The target was pantothenate synthetase from Campylobacter jejuni.

Target sequence: MEVITSIKEAKQTVKNWKSHNLSIGYVPTMGFLHDGHLSLVKNAKTQDKVIVSIFVNPMQFGPNEDFSSYPRDLERDIKMCQDNGVDMVFIPDAAQMYLKNFSTYVDMNTITDKLCGAKRLGHFRGVCTVLAKFFNILNPDIVYMGQKDAQQCVVVRHMVDDLNFDLKIQICPIIREEDGLAKSSRNVYLSEEERKASLAISQSIFLAEKLVQEGEKDTSKIIQAMKDILEKEKLIKIDYIELVDFNTMENIKNIADNVLGAVAAFVGKTRLIDNFLVQGLK

Starting minibinder: NELARRLNVFFYRFFEDLERRARAIEDPEERARALRRIRELRRRVAIFFLDNFGIKFPYHDPYE

Predicted structure:
């Protein structure tokens, strides 16, 4: 495994691999790796070479966010990559990624305003800009992203299409606890009673996905089935249930070739999210 | 509040290690009890950071 901090050296290594017709799987990260990142690395091992980047991107931190306090443990992260068969860990510094007088940005409108709880436009501009740079440096064949952040997956995939990047975005499944609850840092605030009630969220997602796979196309029927599960729990207050086209994030009445089903709900005072994605329907 | 954020990260890694050790327990009932106790303690720590420093646990939120 190579640990590379130079853009020039990373480009040289990638050129060498491409000259031998080796495919590249790429997992972008901000470091401080955990099982979520390792799941993406596992999926990327279907390619000949696996790259993990570690870069705390200053451009995607807002003025009230603490960039300097973001956790960093490069020695641990490098060991985790080594133990999981990563071929390159790319660790550029901000001065290389953003030269003095850097003035070029990749921005996206419309899609970034979808789903409840949309973040500021500046966040996705920072994400798109840094990923566009990494795609040009690393020339990956497939980029691996987690389904849990469905909006970011849609934004990045749309950027890849709009800018004609010669790569694919592979969306990897949500990581779950043994009981099916989607992993989230917000789970820490659930009491034992609230934790039991929260399973209705994942159960509603599993039922909805099953209905779609079995051929149900009427989104209102699917939404009602999800509501029936969630409303049995007195601790749950539904924020939204939306079934959307994954490429546009627009609500749909009848499912055609794809659907993203997203739930946001309060369990007590804790807001949790979950989703399912079905593609390639006929 | 820099110290509070560093302690926050320290406790996050501490609980990752405890959870990893608990998941290695072979007896399913003992494993479930250990994991439940870890969740309760983690929740108490998370509430402590929120009540005393006004910050999330973990501060960086690795799963959003």
């Amino acid at each position: 495994m190579e640990v590379i901090t130079s853009i020039k050296e990373a480009k040289q290594t990638v050129k060498n691999w491409k000259s031998h017709n080796l495919s590249i799987g790429y997992v972008p990260t901000m470091g401080f790796l955990h099982d979520g990142h390792l799941s993406l690395v596992k999926n990327a091992k279907t390619q000949d070479k696996v790259i993990v980047s570690i870069f705390v991107n200053p451009m995607q931190f807002g003025p009230n966010e603490d960039f300097s306090s973001y956790p960093r443990d490069l020695e641990r992260d490098i060991k985790m990559c080594q133990d999981n068969g990563v071929d390159m860990v790319f660790i550029p510094d901000a001065a290389q990624m953003y030269l003095k007088n850097f003035s070029t940005y990749v921005d996206m409108n419309t899609i970034t305003d979808k789903l409840c709880g949309a973040k500021r436009l500046g966040h996705f501009r920072g994400v798109c800009t840094v990923l566009a740079k990494f795609f040009n440096i690393l020339n990956p064949d497939i980029v691996y992203m987690g389904q849990k952040d469905a909006q970011q997956c849609v934004v990045v995939r749309h950027m890849v299409d709009d800018l004609n990047f010669d790569l694919k975005i592979q969306i990897c499944p949500i990581i779950r606890e043994e009981d099916g609850l989607a992993k989230s840092s917000r789970n820490v605030y659930l009491s034992e009673e609230e934790r039991k009630a929260s399973l209705a969220i994942s159960q509603s997602i599993f039922l909805a996905e099953k209905l779609v796979q079995e051929g149900e196309k009427d989104t209102s029927k699917i939404i009602q089935a999800m509501k029936d599960i969630l409303e049995k729990e007195k601790l749950i207050k539904i924020d939204y249930i939306e079934l959307v086209d994954f490429n546009t994030m627009e609500n749909i009445k009848n499912i055609a070739d794809n659907v993203l089903g997203a739930v946001a709900a309060f369990v007590g005072k804790t807001r949790l999210i979950d989703n399912f994605l079905v593609q390639g329907l006929k | 509040n820099e110290l509070a954020r560093r302690l926050n990260v320290f406790f996050y890694r501490f609980f990752e290690d405890l959870e990893r050790r608990a998941r290695a327990i072979e007896d399913p009932e003992e494993r479930a009890r250990a994991l439940r106790r870890i969740r309760e303690l983690r929740r108490r720590v998370a509430i402590f950071f929120l009540d005393n420093f006004g910050i999330k646990f973990p501060y960086h939120d690795p799963y959003e």

All structures and binding effects described here were inferred by computation, not observed in experiments.

The first step combined Y12R and Y63D, and the predicted effect was strongly negative. In the binder, Y12 on helix 1 had rested against target F32, and Y63 in the C-terminal loop against target H34, K183 and S184. The variant could not be placed reliably, perhaps because charged groups had replaced aromatic surfaces. The starting design remained the reference, the best so far and the basis for further substitutions.

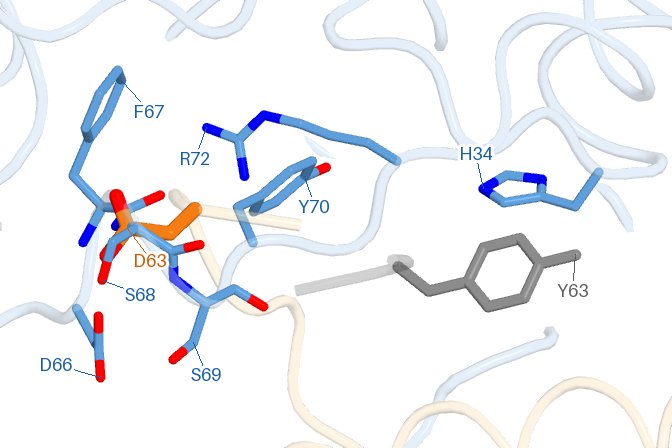
Y63D overlaid on the earlier pose near target H34, D66 and Y70, with the old side chain gray, the new one orange and target residues blue. Dashes in these pictures mark polar contacts in a single prediction; only those that persist from model to model count as bonds in the text.

With E16W and P62Q, the modelled interaction got weaker. On helix 1, tryptophan gave up the glutamate's salt bridge to target R76. In the loop, glutamine lost the proline's packing and backbone hydrogen bond with target H34 and only grazed H37. The pose shifted, binder R36 and R39 left target E192, and the pair was discarded.

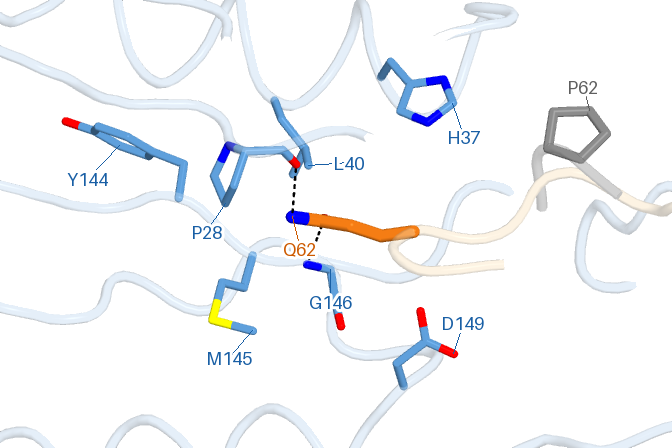
P62Q near target H37, L40 and D149, with the old binder overlaid on the new pose.

The loop substitutions F57Y and P58G brought a predicted gain and became the reference. Y57 kept the backbone hydrogen bond to target Y189 and added packing against V188. G58 lacked the proline's contact with target S185, but in the shifted pose binder Y59 settled against S185 and H34. Glycine's flexibility may have allowed this, although neither substitution was tested alone.

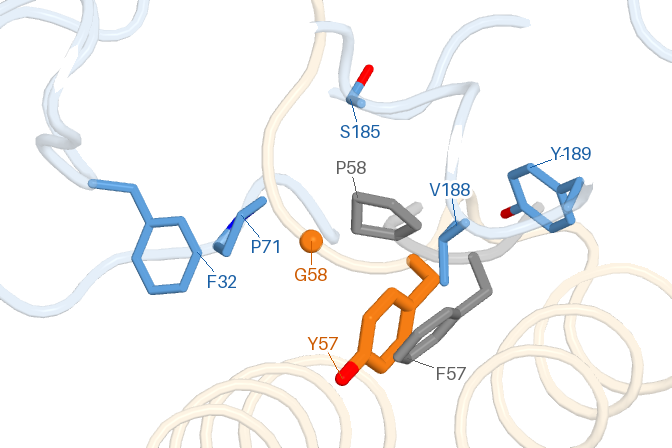
F57Y and P58G with target F32, P71, S185, V188 and Y189.

R5E and Y12K, both on helix 1, produced a large predicted loss and were dropped. E5 traded the arginine's packing on target S69, Y70 and R72 for contact with P71 and a hydrogen bond to the R72 backbone. K12 still touched target F32 and hydrogen-bonded to the backbone there, but brought a positive charge close to R76. That repulsion and the missing ring may both have contributed.

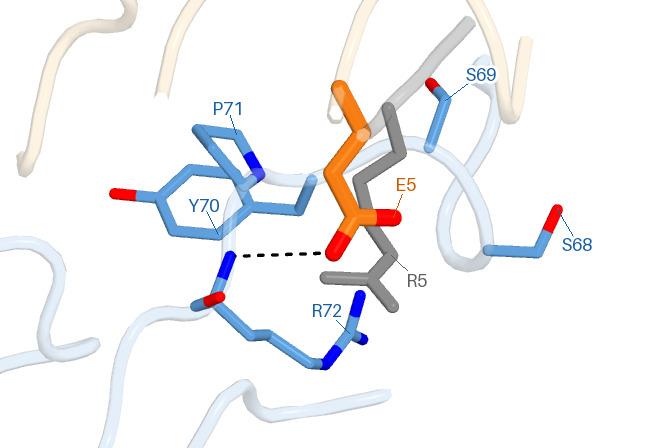
R5E beside target S69, Y70, P71 and R72.

At the C-terminus, Y63E with E64F was predicted to be neutral, leaving the reference unchanged. Position 63 moved from target D149 to H34 and H37. Position 64 abandoned a hydrogen bond to target S185 and contact with R186 for a largely nonpolar pocket formed by P28, T29, V127, V130 and L131. Any benefit from that burial may have been offset by losing the tyrosine, or by binder R5 leaving target Y70 and R72.

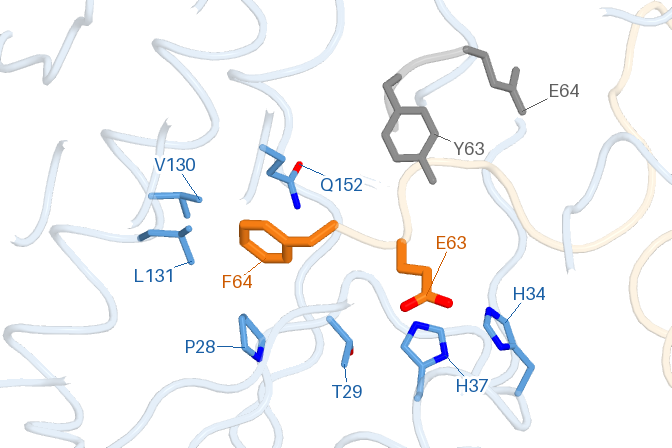
Y63E and E64F among target P28, T29, H34, H37 and L131, with the old binder overlaid on the new pose.

The variant carrying R39I and Y59L was predicted to bind more weakly and was set aside. On helix 2, R39 had formed a salt bridge with target E192, whereas isoleucine found no lasting partner. In the loop, L59 still touched target F32 and H34 but lost the tyrosine's packing on S185 and its side-chain hydrogen bond to that residue's backbone. Either loss could explain the result.

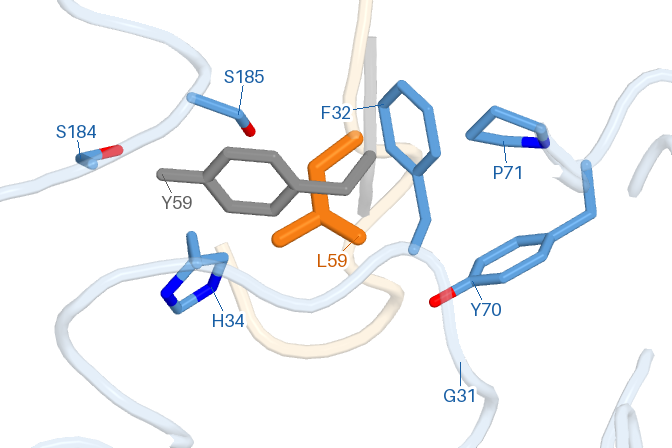
Y59L near target F32, H34 and S185.

R13K with Y63F left the modelled interaction about the same and was not retained. Lysine preserved the salt bridge to target D73, though not the contact with F32. Phenylalanine stayed against target D149 and also reached Q152. These conservative substitutions suggested that neither the guanidinium group nor the hydroxyl was essential in this pose.

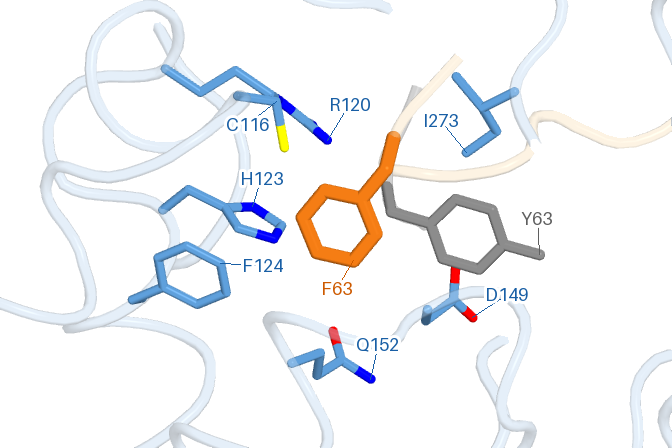
Y63F near target R120, D149 and Q152.

The next step paired Y59L with H60R, and the predicted effect was negative. Leucine packed against target F32, H34, Y70 and P71, but again lacked the tyrosine's side-chain hold on S185. Binder R60 left target Y70 for a salt bridge with E65, at the price of approaching the positive R120. The pair was rejected. Two losses involving Y59L pointed to a role for the tyrosine, without isolating it.

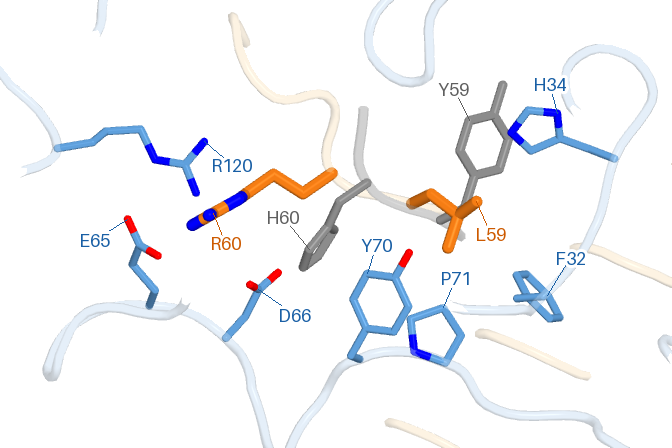
Y59L and H60R with target F32, H34, E65, Y70 and R120.

Y12S with Y63L was predicted to be deleterious, and the reference stood. Serine still touched target F32, but with far less surface to offer than a ring. L63 stayed on target D149 and gained a backbone hydrogen bond to R120. Every replacement of Y12 had accompanied a loss, which suggested a need for its aromatic ring, though each had come with another substitution.

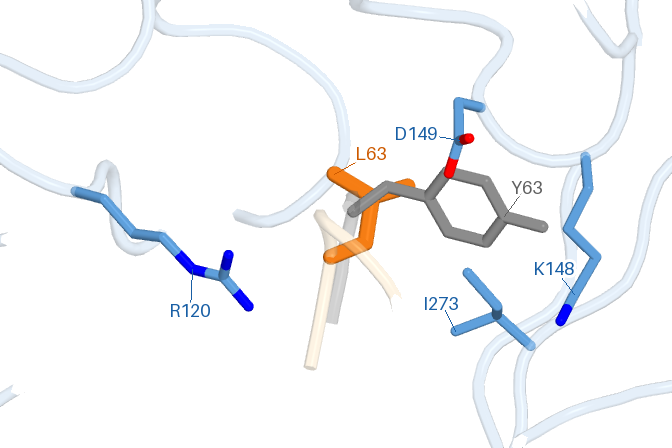
Y63L near target R120, K148 and D149.

V9A alone gave a predicted loss and was not carried forward. From helix 1, valine had spanned target F32, P71 and D73, while alanine reached only F32. Binder Y59 also slipped off target S185 toward Y70 and P71. The branched side chain probably filled a space that a methyl group could not.

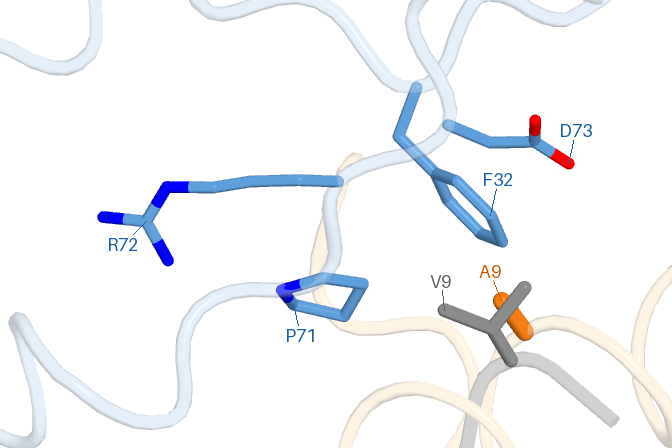
V9A beside target F32, P71 and D73.

With R13N and E64L, the modelled interaction got stronger, and this variant became the reference. R13 had paired with target D73 but lay near the like-charged R76, whereas neutral asparagine hydrogen-bonded to both. L64 left target S185 and R186 for P28, T29 and L131, and binder Y59 and D61 gained contact with target S184. Relieved repulsion and nonpolar burial plausibly outweighed the lost salt bridges, including that between binder E16 and target R76, but the credit could not be divided.

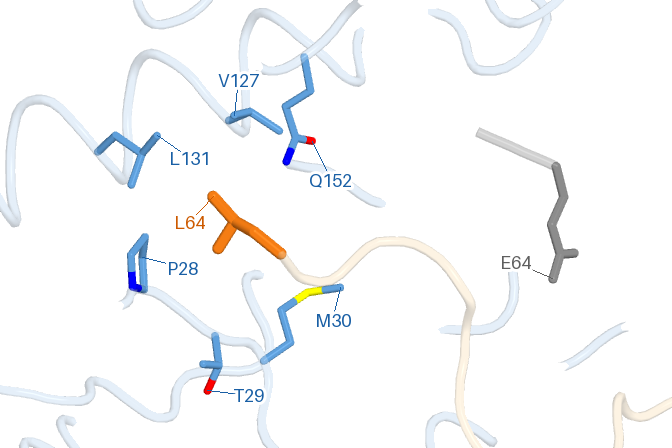
E64L among target P28, T29 and L131, with the old binder overlaid on the new pose.

The loop substitutions K56F and D61Q were predicted to weaken binding and were discarded. F56 packed against target R186 and Y189, where lysine had made little contact. However, D61 had hydrogen-bonded to target S184 and S185 and formed a salt bridge with R186, while the longer, uncharged glutamine merely brushed R120. Losing this polar network was the likelier cause, and binder Y63 also came away from target L40 and G146.

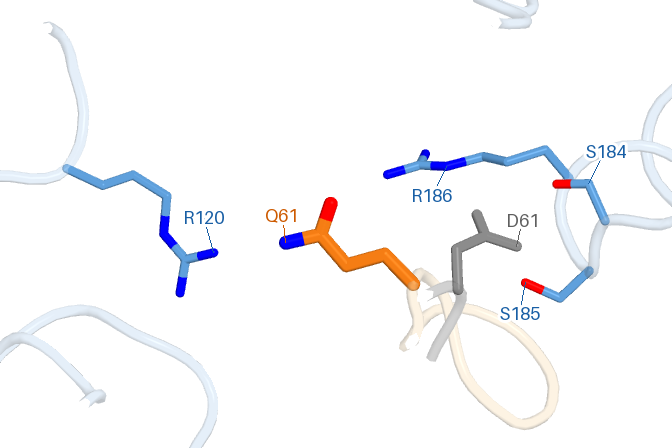
D61Q near target R120, S184, S185 and R186.

R5G on its own was predicted to be beneficial and became the reference. Arginine had lain against target S69 and Y70, close to the positive R72, whereas glycine hardly touched S69. Elsewhere, binder L50 gained contact with target Y189. Removing the repulsion may have been worth more than the packing. R5E had also removed it, but its effect could not be separated from that of Y12K.

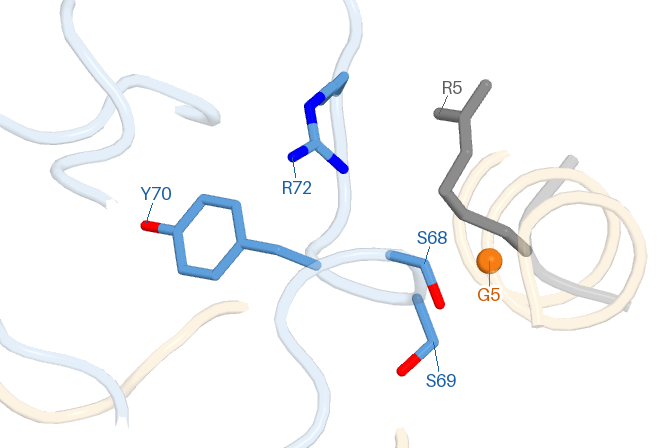
R5G beside target S69, Y70 and R72.

Y57T with L64I led to a large predicted loss and was rejected. Threonine lost the packing on target V188 and the backbone hydrogen bond to Y189. Isoleucine kept target P28 and L131 and gained a backbone hydrogen bond to Q60, but no longer met T29 or Q152. Binder Y59 also lost a hydrogen bond to target S185, and D61 its salt bridge to R186, suggesting that one or both β-branched residues had disturbed the loop.

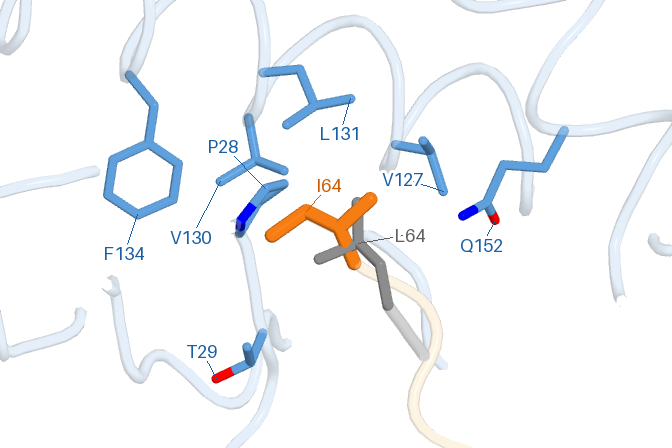
L64I among target P28, T29, L131 and Q152.

The best design carried R5G, R13N, F57Y, P58G and E64L. It was predicted to bind much more tightly than the starting design, with a confidently modelled interface.

Final sequence: NELAGRLNVFFYNFFEDLERRARAIEDPEERARALRRIRELRRRVAIFFLDNFGIKYGYHDPYL

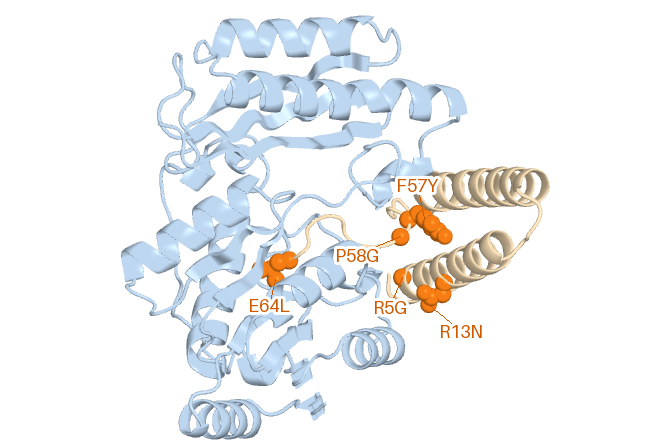
The final complex, with the target pale blue, the binder pale orange and side chains that differ from the start shown as orange spheres.

On helix 1, the predictions favored valine at 9 and tyrosine at 12 against target F32, with a neutral hydrogen-bonding residue at 13 between target D73 and R76. Position 5 did better as glycine than as arginine near target R72. On helix 2, binder R42, R43, A46 and L50 covered target V188 and Y189, although these positions were never varied.

In the loop, the favored arrangement had an aromatic residue at 57 against target V188 and Y189, glycine at 58, tyrosine at 59 reaching from target F32 and H34 to S185, and aspartate at 61 engaging target S184, S185 and R186. Position 63 appeared more tolerant, while leucine at 64 suited the pocket around target P28 and L131. The predictions argued against shrinking the side chains on target F32, placing positive charge beside target R72 or R76, and disrupting the loop's hydrogen bonds. Because most substitutions came in pairs, only the preferences at 5 and 9 rested on isolated changes.